Q: A tryptophan sits on a strand amid the site this antibody Fv faces on its target, a galectin from Sauria.

The target sequence is: LSIFLSFFPYPILSCPIHLSYPIYCIIYLIIYQVTPFFQKFHINLKAGNNTAFHLNPRFDENTIVRNSNLNMRWGSEERHLPCGMPLLRGQPFTIWIQCEAHCFKVAVNGLHQFEYNHRIHNLLQINLLEVDGDITLANIQA

The starting design is: VH: QVQLQQSGADLVRPGASVKLSCTASGFDFDFSFYHWVKQRPEQGLEWIGRIIPIRGTTKYAPKFQDKATLTADTSSNTAYLQLSSLTSEDTAVYYCGRGFFIESWGQGTTLTVSS VL: DIVMTQSQKLMSTSVGDRVSITCKASQIINELLAWYQQKPGQSPKPLIYLASYRHTGVPDRFTGSGSGTDFTLTINNVQSDDLADYFCLQNKNTPYTFGAGTKLELK

The predicted pose of the binder on its target:
Amino acid sequence: LSIFLSFFPYPILSCPIHLSYPIYCIIYLIIYQVTPFFQKFHINLKAGNNTAFHLNPRFDENTIVRNSNLNMRWGSEERHLPCGMPLLRGQPFTIWIQCEAHCFKVAVNGLHQFEYNHRIHNLLQINLLEVDGDITLANIQA
Amino acid sequence: QVQLQQSGADLVRPGASVKLSCTASGFDFDFSFYHWVKQRPEQGLEWIGRIIPIRGTTKYAPKFQDKATLTADTSSNTAYLQLSSLTSEDTAVYYCGRGFFIESWGQGTTLTVSS
Amino acid sequence: DIVMTQSQKLMSTSVGDRVSITCKASQIINELLAWYQQKPGQSPKPLIYLASYRHTGVPDRFTGSGSGTDFTLTINNVQSDDLADYFCLQNKNTPYTFGAGTKLELK
């Protein structure tokens, strides 16, 4: 199963993910910044109108917020960074999102950063990748 | 600092099979792509394929799909390239590489296929 | 397959010169291009990724430019240590493909 997106400066990218085996999915993104003052961006894994996993780096807050939006309500934010903030302005970076049976594992620049326990249980419903914010996406692999 | 250590040079007969190894030292073997690249003096560099070790998933260049088999062992941090039905055209240096842009390279393994 | 063409097989230069090595893709590859240096008997050394970003430890005199199909590696103030083969790699689409290389030698 593959998802292909053309590179676009400053775009909102929505990409359907159609998985035979969603709990083994690996999503790999290559991101670089194009403006000196970008504040934040997000990567959403969506199930219909629900956001199963909202991954939201915030450079203005020097953190990465993780949350879910279920039935139009945001849950509790997770902000702990066991390895500190791995993202730096002005440098390209890669994000690796690996879906396991019980959690997502997130690595940045090839180094594991944190896990996010699933808040929805039917993982097969997660079928859309959304990327938005003041960044340029060079490539997506799934 | 990731280092890739490849198995030593090998001399094999036509028709045989060989399995080359590439062992990563460092961390996060499971969070990367591993590639194999063939180099011959007059034919340059040819990408054979890549594997994602945690899943064992592979992609191959079409010309190598019936020649090469990529595997990985996450418990030993080792990626493997198996070459089958060897001919003189398989005489080359074989490199392993780590990362999407092949950001780390092993030292290379010289394979000689000779009668 | 995407063909990567390095039209200059051999370039002669002098220490202190500025040289430009070109690489052209047969299809649009955006910025998914890397540059490598290789000396005899050695494995390739990464120089540039994403068309224009230097790997850690690569001197400032190496610069990459271009997007789409036309890419250039520029070496300012060439030094004797820069005499090597240089090749590009596209990794937008499998099979990933290398250019045939450009050898840089002294006049």
């Amino acid at each position: 199963l593959s998802i292909f997106l053309s590179f676009f400066p400053y775009p909102i990218l929505s990409c359907p993910i159609h998985l035979s085996y969603p709990i083994y999915c690996i999503i790999y993104l290559i991101i670089y910044q194009v403006t000196p003052f970008f504040q934040k961006f997000h990567i959403n894994l969506k199930a219909g109108n629900n956001t199963a996993f909202h991954l939201n780096p915030r450079f203005d807050e020097n953190t990465i917020v993780r949350n879910s939006n279920l039935n139009m309500r945001w849950g509790s934010e997770e902000r702990h960074l066991p390895c500190g903030m791995p993202l730096l302005r002005g440098q390209p970076f890669t994000i690796w999102i690996q879906c396991e049976a019980h959690c997502f594992k997130v690595a940045v620049n090839g180094l594991h950063q944190f896990e996010y326990n699933h808040r929805i249980h039917n993982l097969l419903q997660i079928n859309l990748l959304e990327v938005d914010g003041d960044i340029t996406l060079a490539n997506i692999q799934a | 600092q990731v280092q890739l250590q490849q198995s030593g040079a090998d001399l094999v007969r036509p028709g045989a099979s060989v399995k080359l190894s590439c062992t990563a030292s460092g961390f996060d073997f499971d969070f990367s792509f591993y590639h194999w690249v063939k180099q011959r003096p007059e034919q340059g560099l040819e990408w054979i394929g890549r594997i994602i070790p945690i899943r064992g998933t592979t992609k191959y260049a079409p010309k190598f799909q019936d020649k090469a088999t990529l595997t990985a062992d996450t418990s030993s941090n080792t990626a493997y390239l198996q070459l089958s039905s060897l001919t003189s055209e398989d005489t080359a240096v074989y490199y392993c590489g780590r990362g999407f842009f092949i950001e780390s390279w092993g030292q290379g393994t010289t394979l000689t296929v000779s009668s | 397959d995407i063909v990567m063409t390095q039209s200059q097989k051999l370039m002669s230069t002098s220490v202190g010169d500025r040289v430009s090595i070109t690489c052209k893709a047969s299809q649009i590859i955006n910025e998914l291009l890397a540059w490598y240096q290789q000396k005899p008997g050695q494995s390739p050394k990464p120089l540039i990724y994403l068309a224009s970003y230097r790997h850690t430890g690569v001197p400032d005199r190496f610069t990459g430019s271009g997007s789409g199909t036309d890419f250039t590696l520029t070496i300012n103030n060439v030094q004797s240590d820069d005499l090597a083969d240089y090749f590009c790699l596209q990794n937008k689409n499998t099979p990933y493909t290398f250019g045939a290389g450009t050898k840089l030698e002294l006049k």

How is the Fv placed?

A: Measured binding has no part here; every structure and outcome is predicted. Numbering is sequential along each chain, with binder residues marked heavy or light. Heavy Phe31, Phe33 and Ile52 surround that tryptophan, target Trp96, while light Tyr49, Leu50 and Tyr53 meet target Pro92. Each candidate is compared with the parent, the best design so far.

Q: Weaker or stronger: the binder with light Y53R?

A: Much weaker, by prediction. Arginine rests against target Pro92 as tyrosine does, but a flexible, charged chain probably suits the proline ring less than an aromatic face.

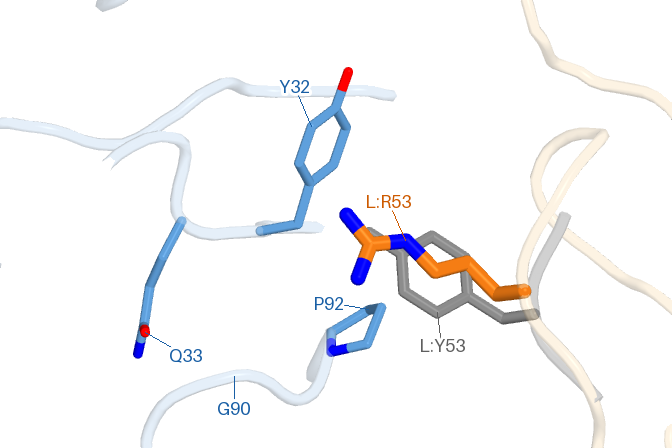
Light Y53R near target Tyr32 and Pro92, with the old side chain gray, the new one orange and target residues blue. Here and below, any dashes link polar atoms that lie close in one sampled model; only those that persist from model to model count as bonds in the text.

Q: How does light N30D affect binding strength?

A: Predicted strength is essentially unaffected, and the parent stays. Aspartate gives up asparagine's contact with target Phe7, and heavy Phe27 leaves target Leu111, so neither contact seems essential.

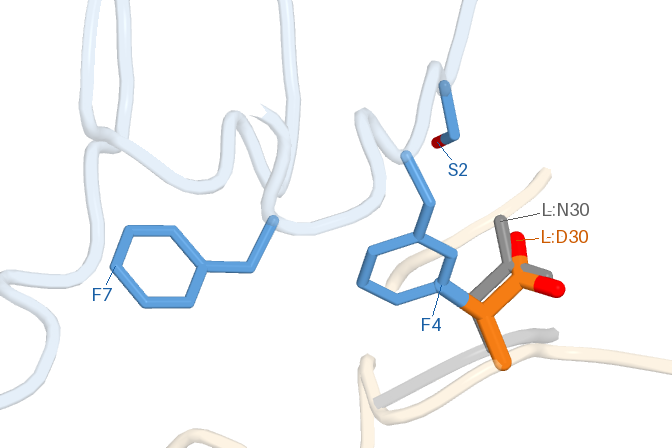
Light N30D near target Phe4 and Phe7.

Q: What happens to binding in the light L50W candidate?

A: It likely drops sharply. Leucine fits against target Ile30, Tyr32 and Pro92, whereas tryptophan yields no reliable binding pose. Its double ring may be too bulky here.

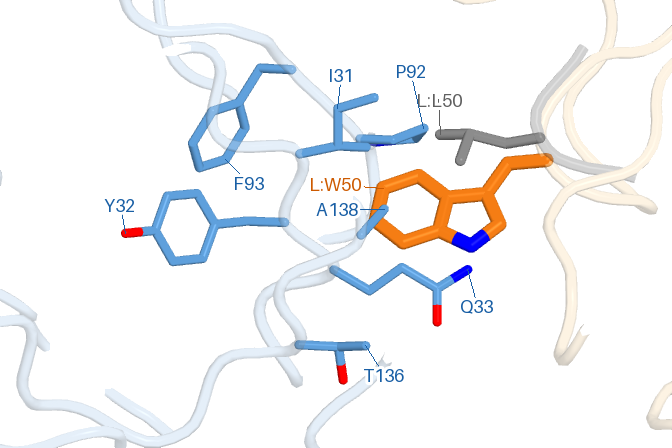
Light L50W near target Tyr32, Pro92 and Ala138.

Q: Is heavy F33R weaker or stronger?

A: Far weaker in the model, with no trustworthy placement of the binder. Phenylalanine lies against target Tyr28 and Trp96, and burying a charge between those rings is presumably costly.

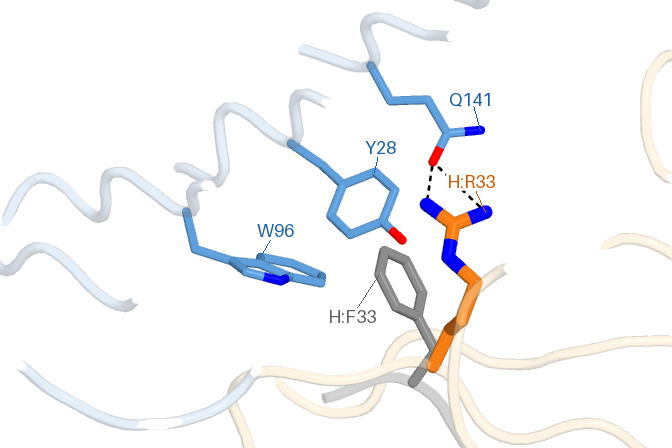
Heavy F33R near target Tyr28 and Trp96.

Q: What is the impact of heavy D28T?

A: Predicted binding strength decreases greatly. Both side chains only graze target Gly110, Leu111 and His112. Elsewhere heavy Phe31 and Phe33 gain contacts, but heavy Phe27 leaves target Leu111, and heavy Arg55 loses its salt bridge to target Glu100 and hydrogen bond to the Cys99 backbone. The cost may be indirect.

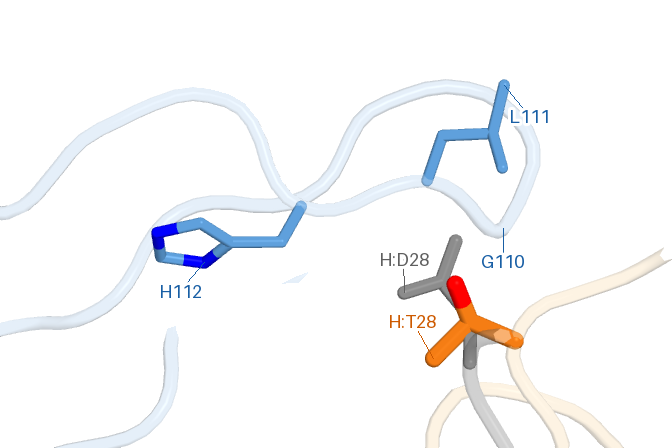
Heavy D28T near target Gly110, Leu111 and His112.

Q: What happens to binding with heavy I54V?

A: It likely goes up, and this candidate becomes the parent. Valine keeps isoleucine's contact with target Gln98 using one carbon fewer. It may fit more comfortably, though the contacts do not explain the gain.

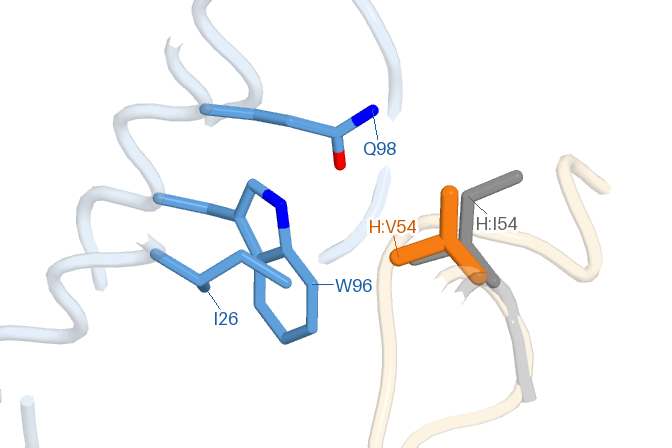
Heavy I54V near target Trp96 and Gln98.

Q: Weaker or stronger: light Y53R on this new parent?

A: Weaker, the prediction says. Arginine retains target Pro92 and adds hydrogen bonds to the backbone of target Tyr32 and Gly90, while light Glu31 loses its hydrogen bond to Tyr32. The added bonds apparently cannot replace tyrosine's ring.

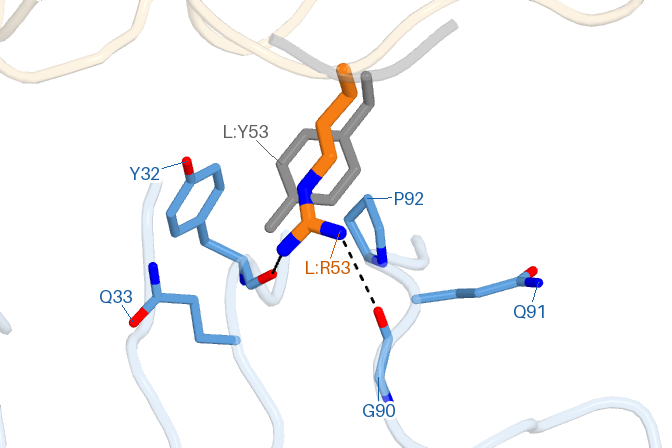
Light Y53R near target Tyr32, Gly90 and Pro92.

Q: How does light L50Y affect binding strength?

A: It is expected to decrease. In this parent, leucine touches target Ile30 and Pro92; tyrosine keeps Pro92 but trades Ile30 for Tyr32 and Ala138. Heavy Phe101 also loses Ile30, and light Glu31 its hydrogen bond, suggesting that the ring displaces its neighbours.

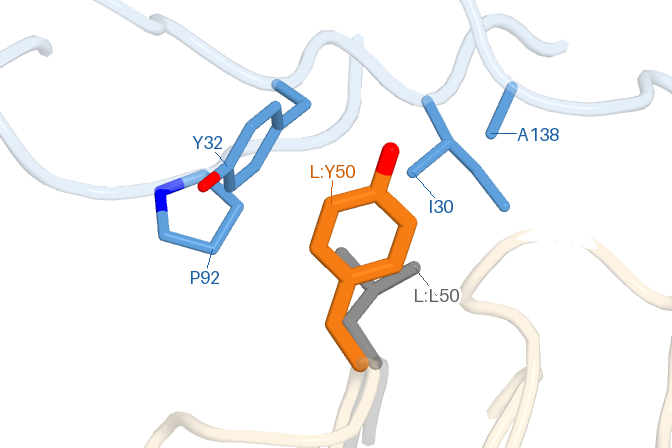
Light L50Y near target Ile30, Tyr32, Pro92 and Ala138.

Q: What becomes of binding with heavy S32P?

A: It likely falls steeply. Serine only brushes target Trp96, and proline makes no lasting contact. Light Leu50 gains target Tyr32, but heavy Phe31 leaves target His112, and heavy Asp28 and Arg98 lose hydrogen bonds to the backbone of target His112 and Gly110, respectively. Proline's rigid backbone may distort the loop.

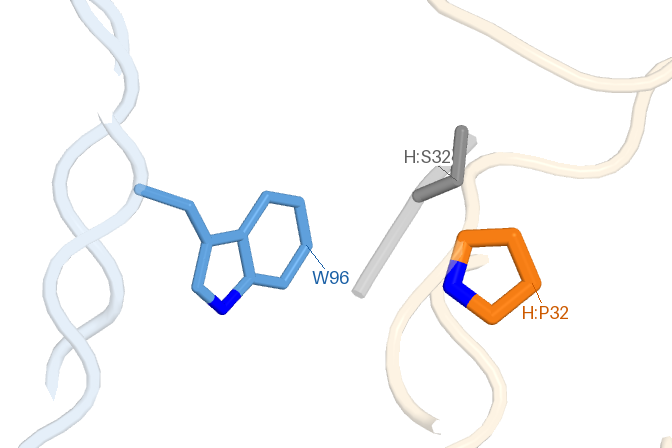
Heavy S32P near target Trp96.

Q: Weaker or stronger: the binder with heavy R98Y?

A: Neither, as modelled, so the parent stays. Arginine's hydrogen bond to the target Gly110 backbone gives way to a glancing contact, suggesting that the bond contributes little.

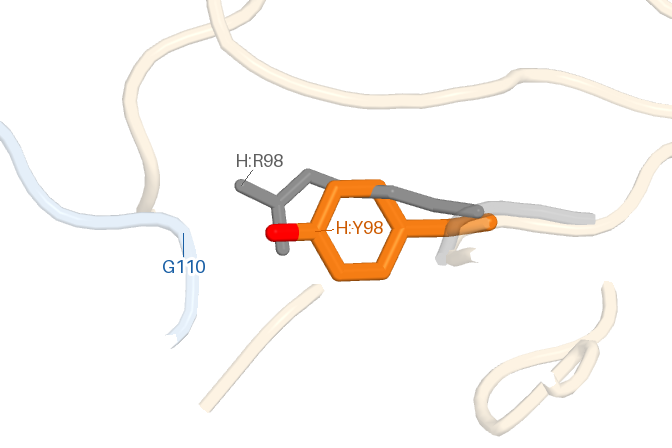
Heavy R98Y near target Gly110.

Q: What does light L50F do to binding strength?

A: Computed strength decreases. Phenylalanine shifts from target Ile30 to Tyr32 and Ala138, keeping Pro92. Heavy Phe33 and Val54 gain contacts, but heavy Phe101 loses Ile30, and heavy Asp28 and light Glu31 lose hydrogen bonds. Since all three aromatics fare worse than leucine, ring bulk is the probable cause.

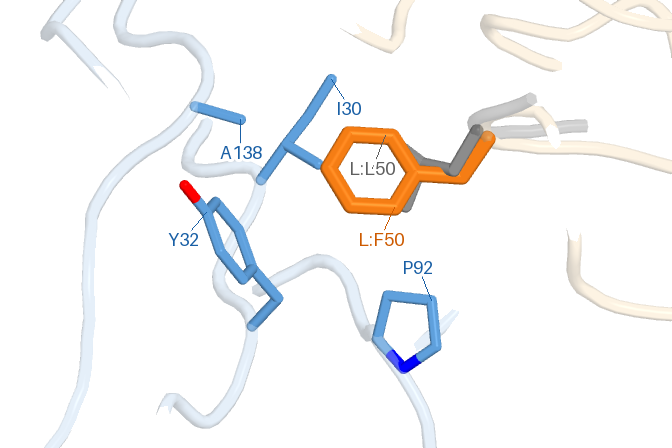
Light L50F near target Ile30, Tyr32, Pro92 and Ala138.

Q: What happens to binding in the heavy I52Y candidate?

A: It likely goes far down. Tyrosine keeps isoleucine's contact with target Trp96, reaches Ile26 and hydrogen-bonds to Gln98. Despite further new contacts elsewhere, heavy Val54 leaves target Gln98 and light Leu50 leaves target Ile30. The larger side chain may shift the Fv out of its fit.

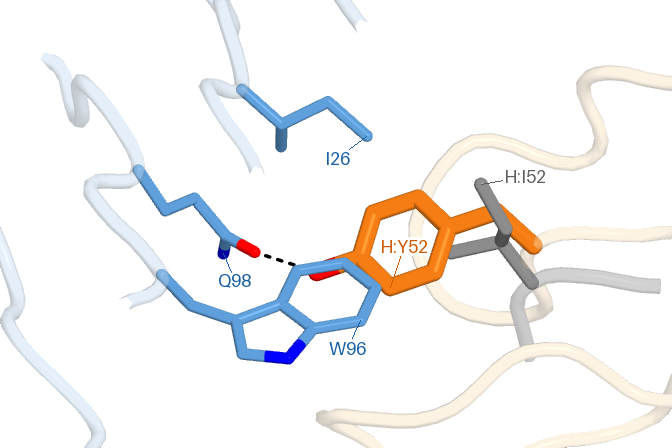
Heavy I52Y near target Ile26, Trp96 and Gln98.

Q: Is heavy F101V weaker or stronger?

A: Neither, by prediction, and it is not carried forward. Valine loses phenylalanine's hold on target Ile30, while heavy Phe100 picks up target Asn139 and Gln141, perhaps compensating.

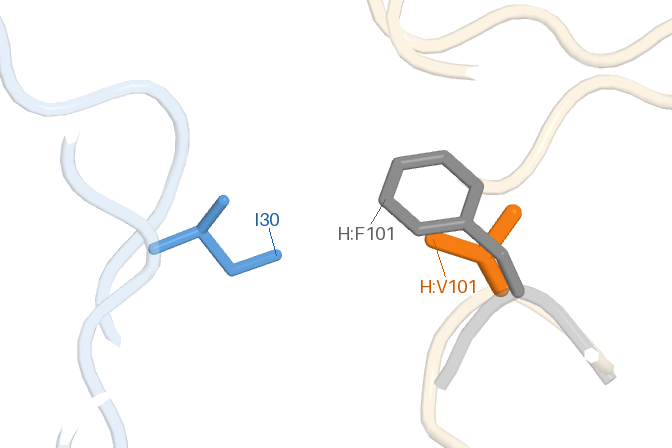
Heavy F101V near target Ile30.

Q: What is the impact of light L32I?

A: Modelled binding strength is about the same, leaving the parent in place. The contact moves from target Asn139 to Ala138, and light Leu50 gains target Tyr32. Either branched hydrophobic side chain seems acceptable.

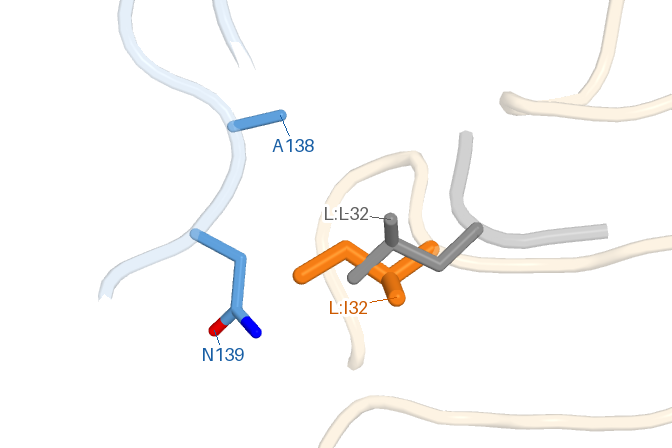
Light L32I near target Ala138 and Asn139.

Q: What happens to binding with light E31I?

A: It likely rises, making this the parent. Glutamate hydrogen-bonds to target Tyr32, whereas isoleucine packs against it. Covering the tyrosine with a nonpolar group may be worth more than a bond that must compete with water.

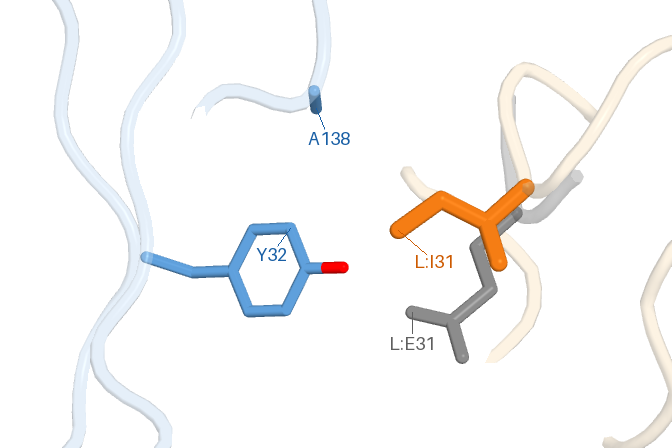
Light E31I near target Tyr32 and Ala138.

Q: Weaker or stronger: the binder with heavy F100L?

A: Weaker in the prediction, so the parent stands. Leucine touches the same target residues, Tyr28 and Ile30, but phenylalanine's broad, flat ring probably covers them better.

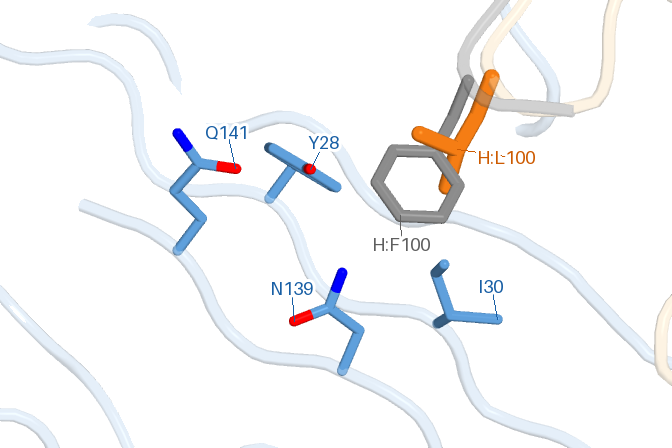
Heavy F100L near target Tyr28 and Ile30.

Q: How does heavy F31R affect binding strength?

A: Predicted strength decreases. Phenylalanine spans target Trp96, Lys105, Ala107 and His112. Arginine keeps Trp96, hydrogen-bonds to His112 and reaches Gln98, but abandons Lys105 and Ala107. Heavy Val54 and Phe100 gain contacts, while heavy Asp28 loses its bond to the target His112 backbone. A positive charge near that lysine may be unwelcome.

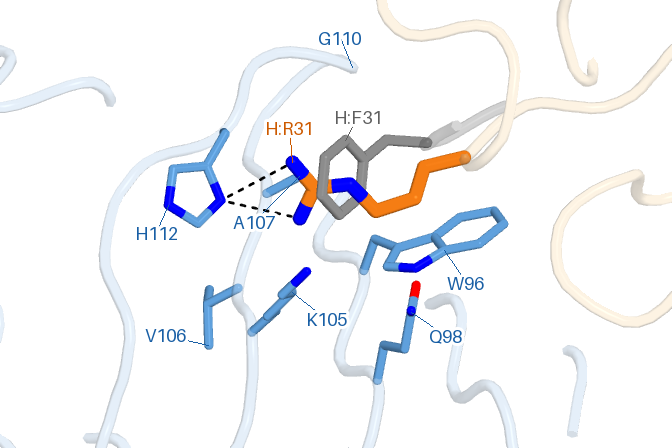
Heavy F31R near target Trp96, Lys105, Ala107 and His112.

Q: Which design comes out best overall?

A: The one carrying heavy I54V + light E31I, with a confidently modelled interface and stronger predicted binding than the start.

Its sequence is: VH: QVQLQQSGADLVRPGASVKLSCTASGFDFDFSFYHWVKQRPEQGLEWIGRIIPVRGTTKYAPKFQDKATLTADTSSNTAYLQLSSLTSEDTAVYYCGRGFFIESWGQGTTLTVSS VL: DIVMTQSQKLMSTSVGDRVSITCKASQIINILLAWYQQKPGQSPKPLIYLASYRHTGVPDRFTGSGSGTDFTLTINNVQSDDLADYFCLQNKNTPYTFGAGTKLELK

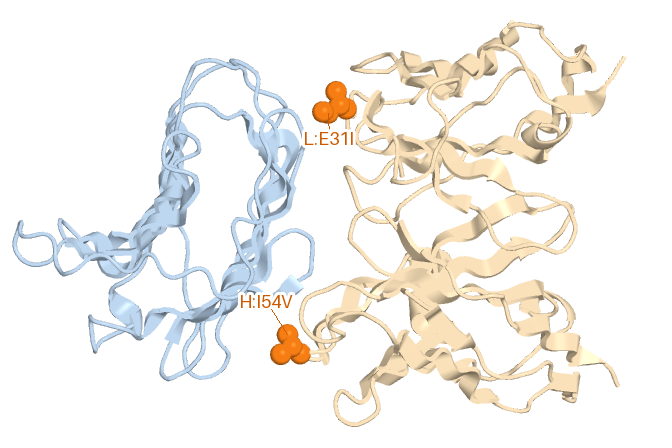
The final complex, with the target pale blue, the binder pale orange and the side chains of heavy I54V + light E31I as orange spheres.

Q: What does this target want from a binder?

A: The predictions favor a largely hydrophobic face with closely matched side chain sizes. Aromatic rings suit heavy Phe31 and Phe33 around target Trp96, heavy Phe100 over target Tyr28 and Ile30, and light Tyr53 against target Pro92. Branched aliphatic side chains suit heavy Ile52 at target Trp96, heavy Val54 at target Gln98, light Leu50 at target Ile30 and Pro92, and light Ile31 at target Tyr32.

They also favor keeping heavy Asp28 and Ser32, possibly for loop shape. Heavy Arg55 supplies a salt bridge to target Glu100, though no mutation tests it directly. Light positions 30 and 32 and heavy positions 98 and 101 tolerate the substitutions tried.

The changes to avoid are arginine in place of the rings at heavy 31, heavy 33 or light 53, aromatic bulk at light 50 or heavy 52, and proline at heavy 32, even when the mutation brings new contacts.